# Substitutions in a minibinder against an ABM domain-containing protein

A phenylalanine stands out at this site on an ABM domain-containing protein from Micromonosporaceae, in a hydrophobic patch bordered by arginines. Every structure and binding effect described here comes from a model, with no experiment behind it.

Target sequence: MLTLINEFTVTGDVDEFLAVLEDFNKYMSTQPGSGGYRLLRSTRRPGVFVELADWESAEAHQAAVRSEGFLPLVARLRPLVEKSVPDLYETLRVEETVAG

Starting binder: SMWEEVIEAARDSGSLRELLERIQSLMERLESADKEGIKKILEELEAAYYKLKEENEEEGDEDVEEILSDLDYFLSMARYFL

In silico complex, binder last:
């Protein structure tokens, strides 16, 4: 399981960005090997968001990127954000909090 | 359908239309290509992108400029993950 991390700096309307990103994420969630996502908003930088999306493999993510539905969603999202390049990360460590 | 509308609008500019149709065809082939085919198709897409950009510097079609921006974003992502 890999995590794709993408930072968005929104330059357009934020409500439109959130609506478009929701459609984008619904599509990507239907792709083989998708593991779900979290969307975060910066507490200090207005208009900055981070998405963490899980993928079973780099190959699964690449297949989703080259799928027919991907480019039309990029066309809707691109005008709303600064250009960015996401990256795939391995999880090296996870620590759960022990109650008490 | 965004591509189809721009291609139809460019039909009177033969060279823009041909480049747009080539890019659309390359995008369709990309979805089903194997690993070696993906690399070749992306190289062809990048070459077609720069030709389209050069041609549109003379034509100034705003819809083609939007397609160029979309392709630039897409190619940046696709190159990174290959």
């Amino acid at each position: 399981m890999l995590t794709l991390i993408n930072e968005f700096t929104v330059t357009g309307d934020v409500d439109e960005f959130l609506a478009v990103l929701e459609d984008f994420n619904k599509y990507m969630s239907t792709q083989p090997g998708s593991g779900g996502y979290r969307l975060l908003r910066s507490t200090r930088r207005p208009g900055v968001f981070v998405e963490l999306a899980d993928w079973e493999s780099a190959e699964a993510h690449q297949a989703a990127v080259r799928s027919e539905g991907f480019l039309p969603l990029v066309a809707r999202l691109r005008p709303l954000v600064e250009k960015s390049v996401p990256d795939l990360y391995e999880t090296l460590r996870v620590e759960e909090t022990v109650a008490g | 359908s965004m591509w189809e509308e721009v291609i139809e609008a460019a039909r009177d500019s033969g060279s823009l239309r041909e480049l747009l149709e080539r890019i659309q065809s390359l995008m369709e082939r990309l979805e089903s290509a194997d690993k070696e085919g993906i690399k070749k198709i992306l190289e062809e897409l990048e070459a077609a992108y720069y030709k389209l950009k050069e041609e549109n510097e003379e034509e100034g079609d705003e819809d083609v400029e939007e397609i160029l921006s979309d392709l630039d974003y897409f190619l940046s992502m696709a190159r990174y993950f290959l």

The 82-residue binder meets the target mainly through its fourth helix, helped by the first three. Each variant is built from, and compared with, the best design so far, called the incumbent.

## A47G

What happens when A47G removes a methyl group from helix 3? Predicted affinity is about the same, and the starting design stays. Neither residue keeps in touch with the target. Elsewhere, binder E31 loses a backbone hydrogen bond to target R66, at no evident cost.

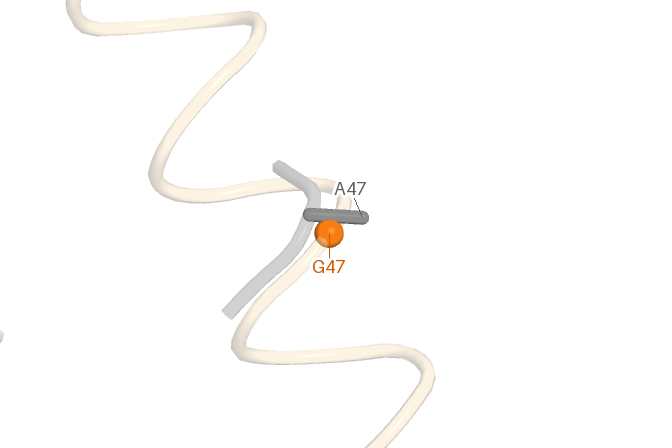
A47G, with no target residue close enough to draw; close-ups show old side chains in gray, new ones in orange and target residues in blue. The close-ups each come from a single predicted structure, whose polar contacts are dashed; some don't hold up in repeat predictions, and the text doesn't count them.

## E31A and F81H

How do E31A in helix 2 and F81H in helix 4 fare together? Predicted affinity is lower. Binder E31 lay along the target's R66, S67 and E68, while F81 rested against its L4, H61 and L88. The variant cannot be placed reliably, so its contacts cannot apportion blame.

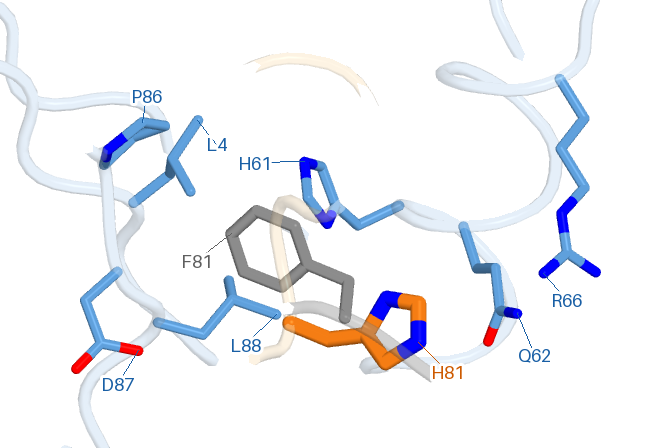
F81H among target L4, H61, Q62 and L88.

## F81H

And F81H alone? It also gives lower predicted affinity and an uncertain placement. In the starting design, a smaller, polar imidazole apparently cannot stand in for the phenyl ring beside the target's L4 and L88.

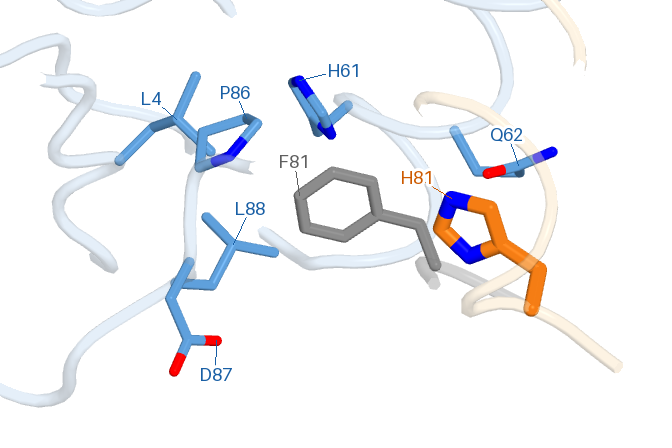
F81H, laid onto the earlier design's pose, near target L4, H61 and L88.

## L30A, E31G, D70E and L82E

What do L30A, E31G, D70E and L82E do? They leave predicted affinity lower, with no trustworthy binding position. Binder L30 and E31 both held target R66, D70 formed a salt bridge with target R78, and L82 had no lasting contact. Trimming the side chains near R66 may hurt, but no substitution is isolated.

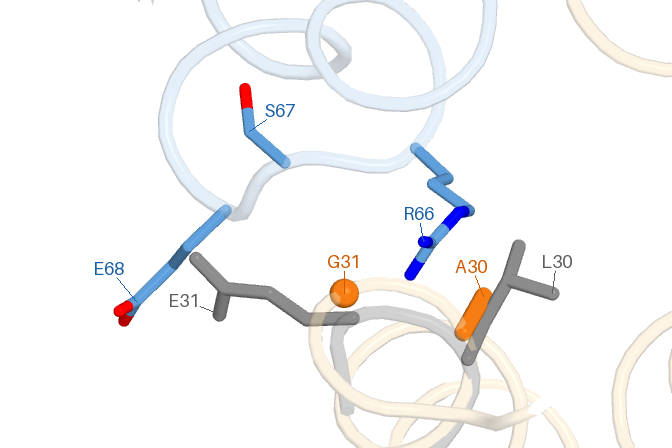
E31G and L30A, laid onto the earlier design's pose, beside target R66, S67 and E68.

## M2K, E31L, A33G and L82I

How does the binder respond to M2K, E31L, A33G and L82I? Its predicted affinity is lower, and the starting design remains the incumbent. Of the replaced residues, E31 had the most contact; M2 only grazed target A75, and A33 target R66. The new complex is too uncertain to reveal a cause.

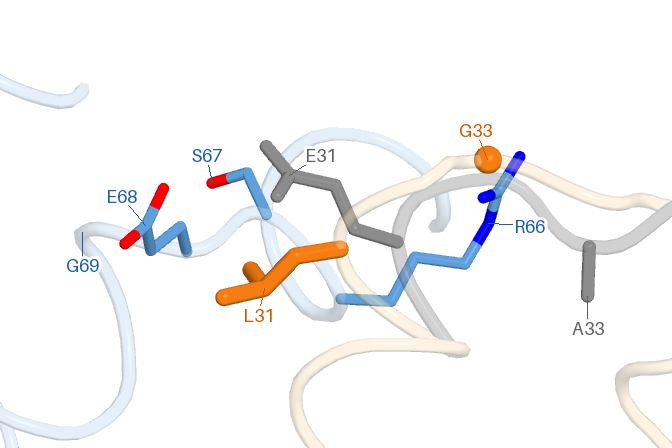
E31L and A33G, laid onto the earlier design's pose, beside target R66, S67 and E68.

## I38V, M77F, Y80I and F81H

What comes of combining I38V in helix 3 with M77F, Y80I and F81H in helix 4? Predicted affinity is higher, and all four carry forward. Binder V38 touches target Q62 as well as R66. The F77 ring keeps methionine's contacts with target F70 and P86 and adds V65. Binder I80 gives up tyrosine's hydrogen bond to target D87 but reaches L88, while H81 hydrogen-bonds to target H61 and the A58 backbone.

F81H was unfavorable alone, so context matters. Perhaps I80 takes over the nonpolar contact with L88, freeing histidine for polar partners, though no single substitution can be credited.

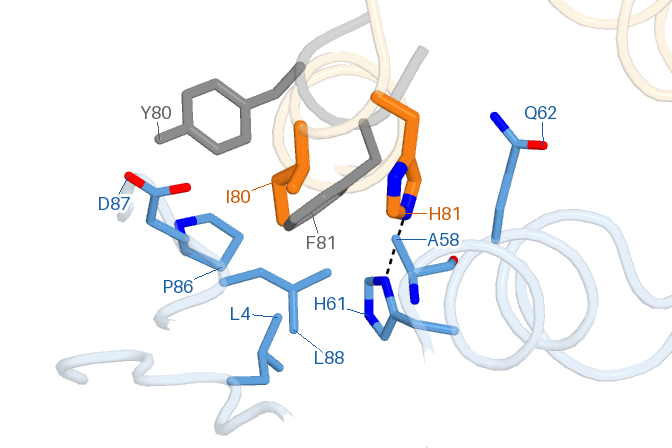
F81H and Y80I near target A58, H61, Q62, D87 and L88.

## K35P

Does K35P, in helix 3, matter? Predicted affinity hardly moves, and the incumbent stays. Lysine's salt bridge with target E59 gives way to a faint proline contact with target R66, suggesting that this ion pair contributes little.

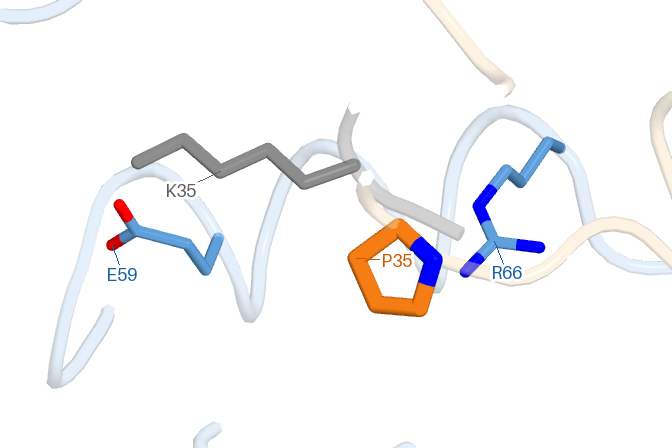
K35P with target E59 and R66.

## E31F and I80M

What about E31F with I80M? The pair leaves predicted affinity essentially unchanged and is not kept. Binder F31 lies against target S67 and E68 without glutamate's hydrogen bonds or like charge. The flexible M80 extends to target L4 and H61, but binder L30 and Y73 each lose a hydrogen bond. Gains and losses may cancel.

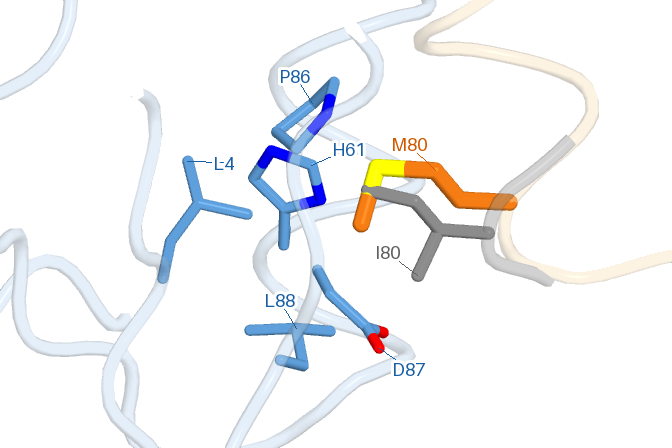
I80M beside target L4, H61, P86, D87 and L88.

## E66D

What if E66D shortens an acid in helix 4? Predicted affinity holds level, so glutamate stays. Both acids merely brush target R78 here, which may be why length makes little difference.

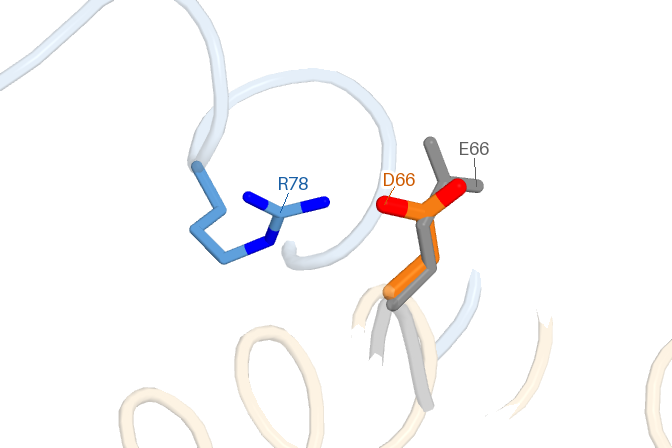
E66D near target R78.

## K35L, D70L, D72R and H81Y

How do K35L, D70L, D72R and H81Y perform? Predicted affinity is far lower, and no dependable complex emerges. The substitutions remove salt bridges to target E59, R78 and K83, and replace the histidine bonded to target H61. Arginine at binder position 72 could also repel K83. The loss plausibly reflects disrupted polar pairing, with individual shares unknown.

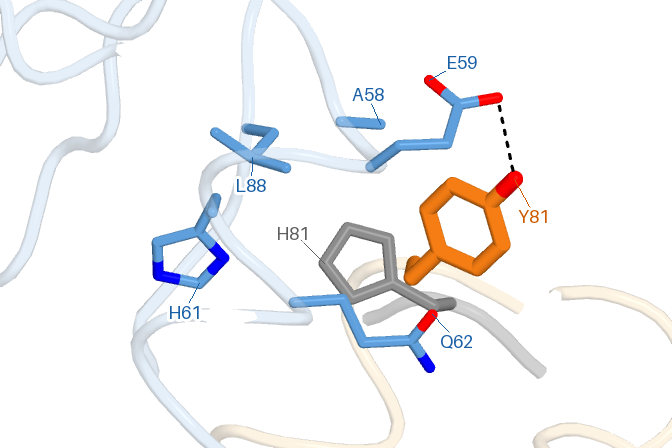
H81Y near target A58, H61, Q62 and L88.

## F74I

Is one hydrophobic side chain as good as another in F74I? Predicted affinity is far lower. From helix 4, binder F74 spanned target V65, F70 and L71; isoleucine reaches only L71. Neighboring Y73 also loses target L77 and V81. This patch seems to need a broad, nonpolar ring that a short, branched chain cannot replace.

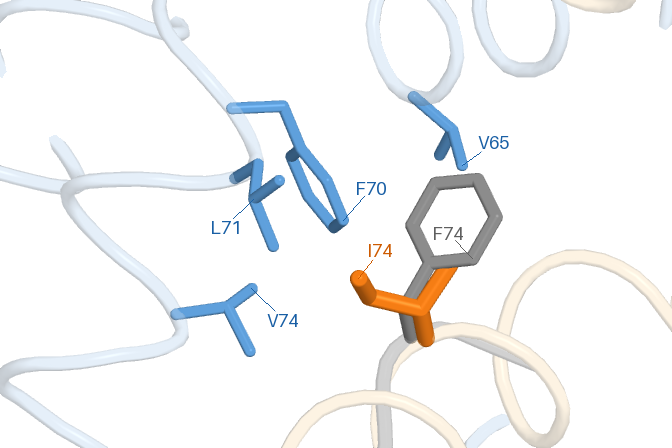
F74I with target V65, F70, L71 and V74.

## M2T

What follows from M2T in helix 1? There is no clear change in predicted affinity, and methionine stays. It touched target L71, whereas the shorter threonine makes no lasting contact. Methionine apparently gains little from this edge of the patch.

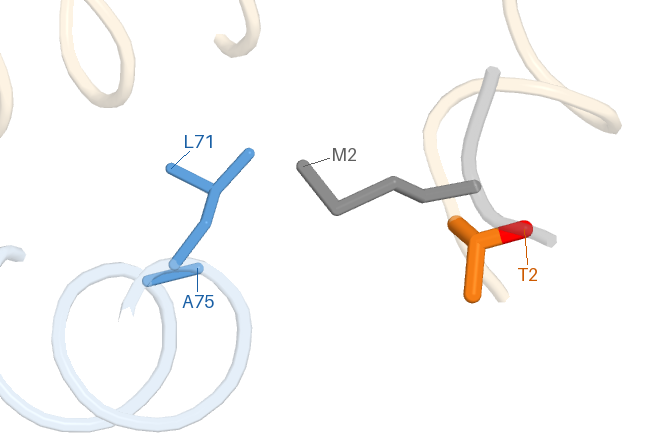
M2T near target L71 and A75.

## S76I and H81I

What do two isoleucines in helix 4, S76I and H81I, bring? The result is lower predicted affinity. Binder I76 makes fuller contact than serine, leaning on target K83 and P86. Binder I81 still touches target A58 and Q62 but cannot form histidine's hydrogen bonds. Those lost bonds are a plausible cause, though position 76 may contribute.

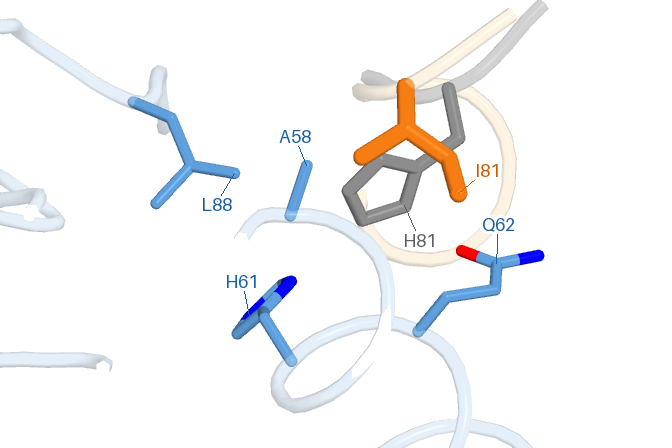
H81I beside target A58, H61, Q62 and L88.

## E31A

How does E31A fare by itself? Predicted affinity is higher, making this the new incumbent. Glutamate hydrogen-bonded to the target but also placed its negative charge near target E68. Alanine only skims target R66 and E68, so relief from repulsion may outweigh the lost bonds. Earlier variants also removed this charge without benefit, but each carried other substitutions.

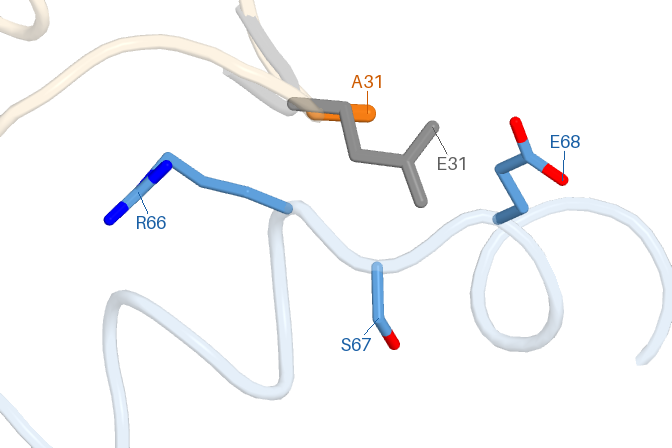
E31A beside target R66, S67 and E68.

## S69T and I80F

What happens with the larger side chains of S69T and I80F? Predicted affinity ends up far lower. Binder T69 touches target R78 as serine did. F80 gains target H61 but loses P86, and binder Y73 slips away from target L77 and V81. The rigid ring may shift helix 4, although threonine, a poor helix former, could share the blame.

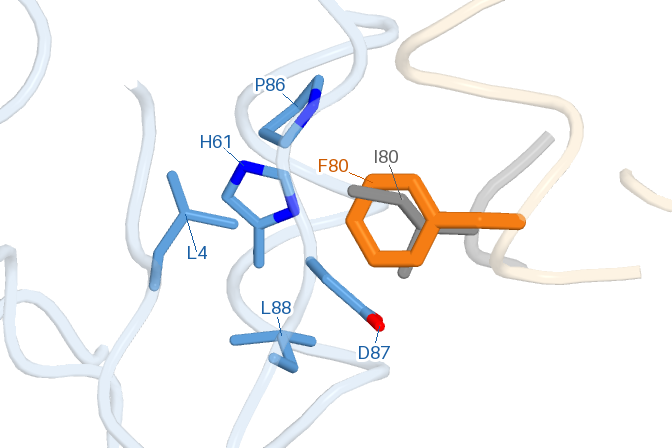
I80F among target H61, P86, D87 and L88.

## D70S and F74H

How do D70S and F74H fare? This variant has lower predicted affinity. Binder S70 keeps target A75 but loses the salt bridge to R78. Binder H74 still meets target F70 and L71, and hydrogen-bonds to the V65 backbone instead of making nonpolar contact there. Either the missing charge or a polar ring in a hydrophobic patch could explain the drop.

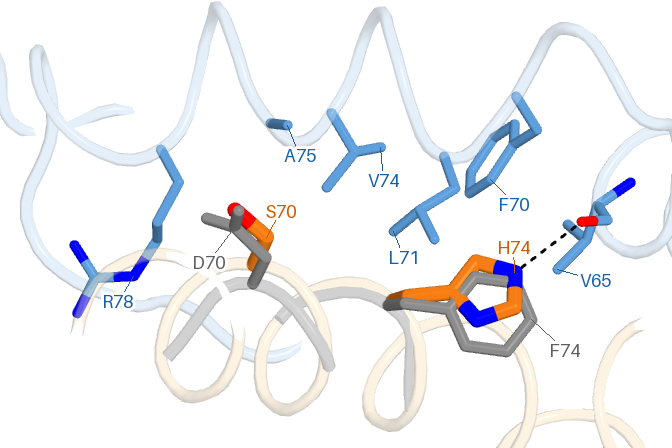
F74H and D70S with target V65, F70, L71, A75 and R78.

## M2F

What does an aromatic ring do in M2F? Higher predicted affinity follows, and the substitution is kept. In the incumbent, methionine just grazed target A75; phenylalanine covers target L71, P72 and A75. Together with the neutral M2T result, this suggests that the position pays off once its side chain is broad enough to cover this nonpolar surface.

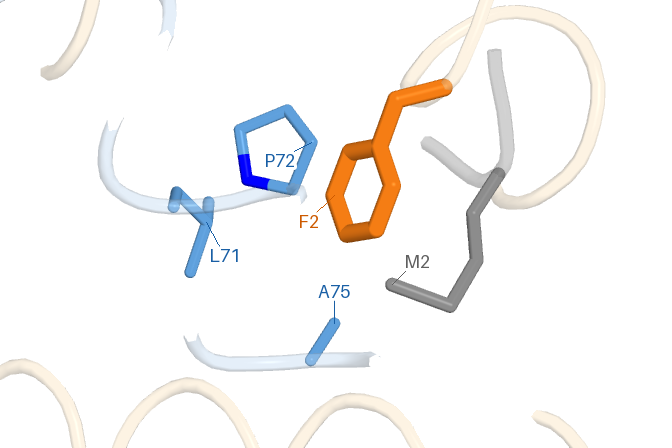
M2F with target L71, P72 and A75.

## S69K and S76N

What is the effect of S69K and S76N in helix 4? Predicted affinity is higher, and both carry forward. Binder K69 rests against target R78, as serine did, despite the like charge. N76 turns serine's glancing contacts into a hydrogen bond with the target's S84 backbone. That bond may explain the gain, but neither substitution is tested alone.

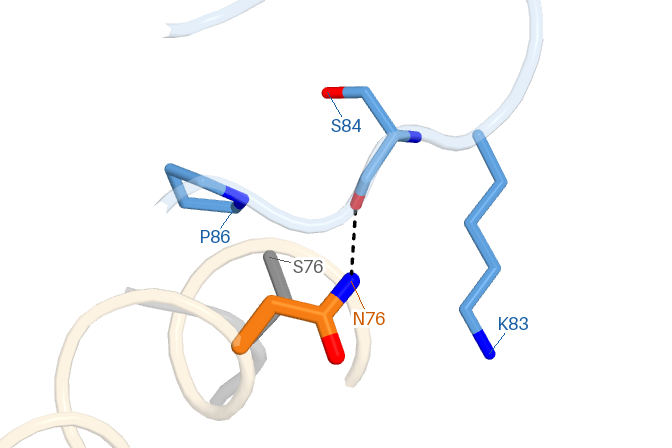
S76N near target K83, S84 and P86.

## E5D and Y73M

Do E5D and Y73M make a difference? Predicted affinity is much the same, so the incumbent stands. Binder position 5, in helix 1, stays clear of the target. M73 keeps tyrosine's contacts with target V74 and R78 and adds L77 and S84, suggesting that an aromatic ring is not essential here.

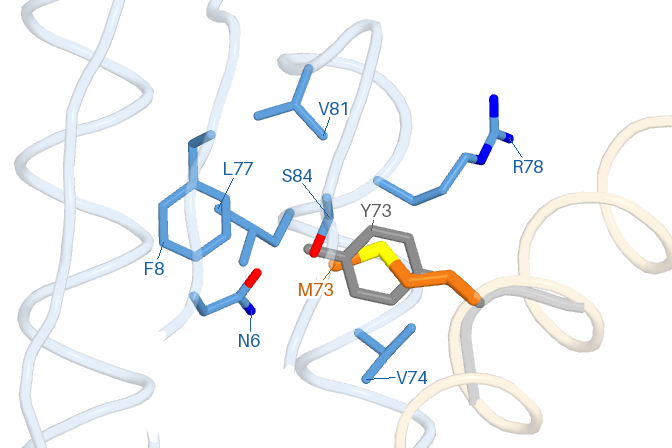
Y73M among target V74, L77, R78 and S84.

## What this target wants

The best design carries M2F, E31A, I38V, S69K, S76N, M77F, Y80I and F81H. Its predicted affinity is far higher than the starting design's, and its interface is modelled with confidence.

Final binder: SFWEEVIEAARDSGSLRELLERIQSLMERLASADKEGVKKILEELEAAYYKLKEENEEEGDEDVEEILKDLDYFLNFARIHL

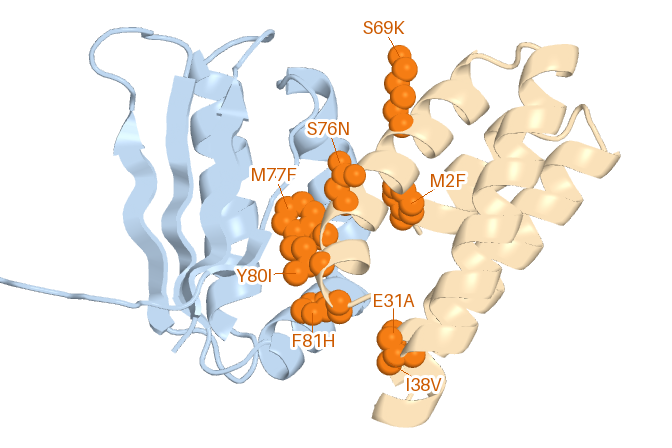
The final complex, with the target pale blue, the binder pale orange and side chains that differ from the start as orange spheres.

The predictions favor broad nonpolar cover of the target's helical patch. Binder F74 and F77 lie over target V65 and F70, while F2, W3 and M27 gather around target L71. Binder position 73 accepts tyrosine or methionine against target V74 and R78. Position 80 suits an aliphatic chain over target P86 and L88.

Around this core, the predictions favor matched polar groups: histidine at binder position 81 facing target H61, when accompanied by V38, F77 and I80, and probably asparagine at 76 for the target's S84 backbone. Binder D70 and D72 pair with target R78 and K83, and L30 holds target R66. Alanine at binder position 31 avoids placing an acid beside target E68.

They argue most clearly against replacing binder F74 with isoleucine, and against introducing H81 alone. Removing several salt bridges at once, or placing phenylalanine at position 80, also looks risky, though that evidence comes from combined substitutions.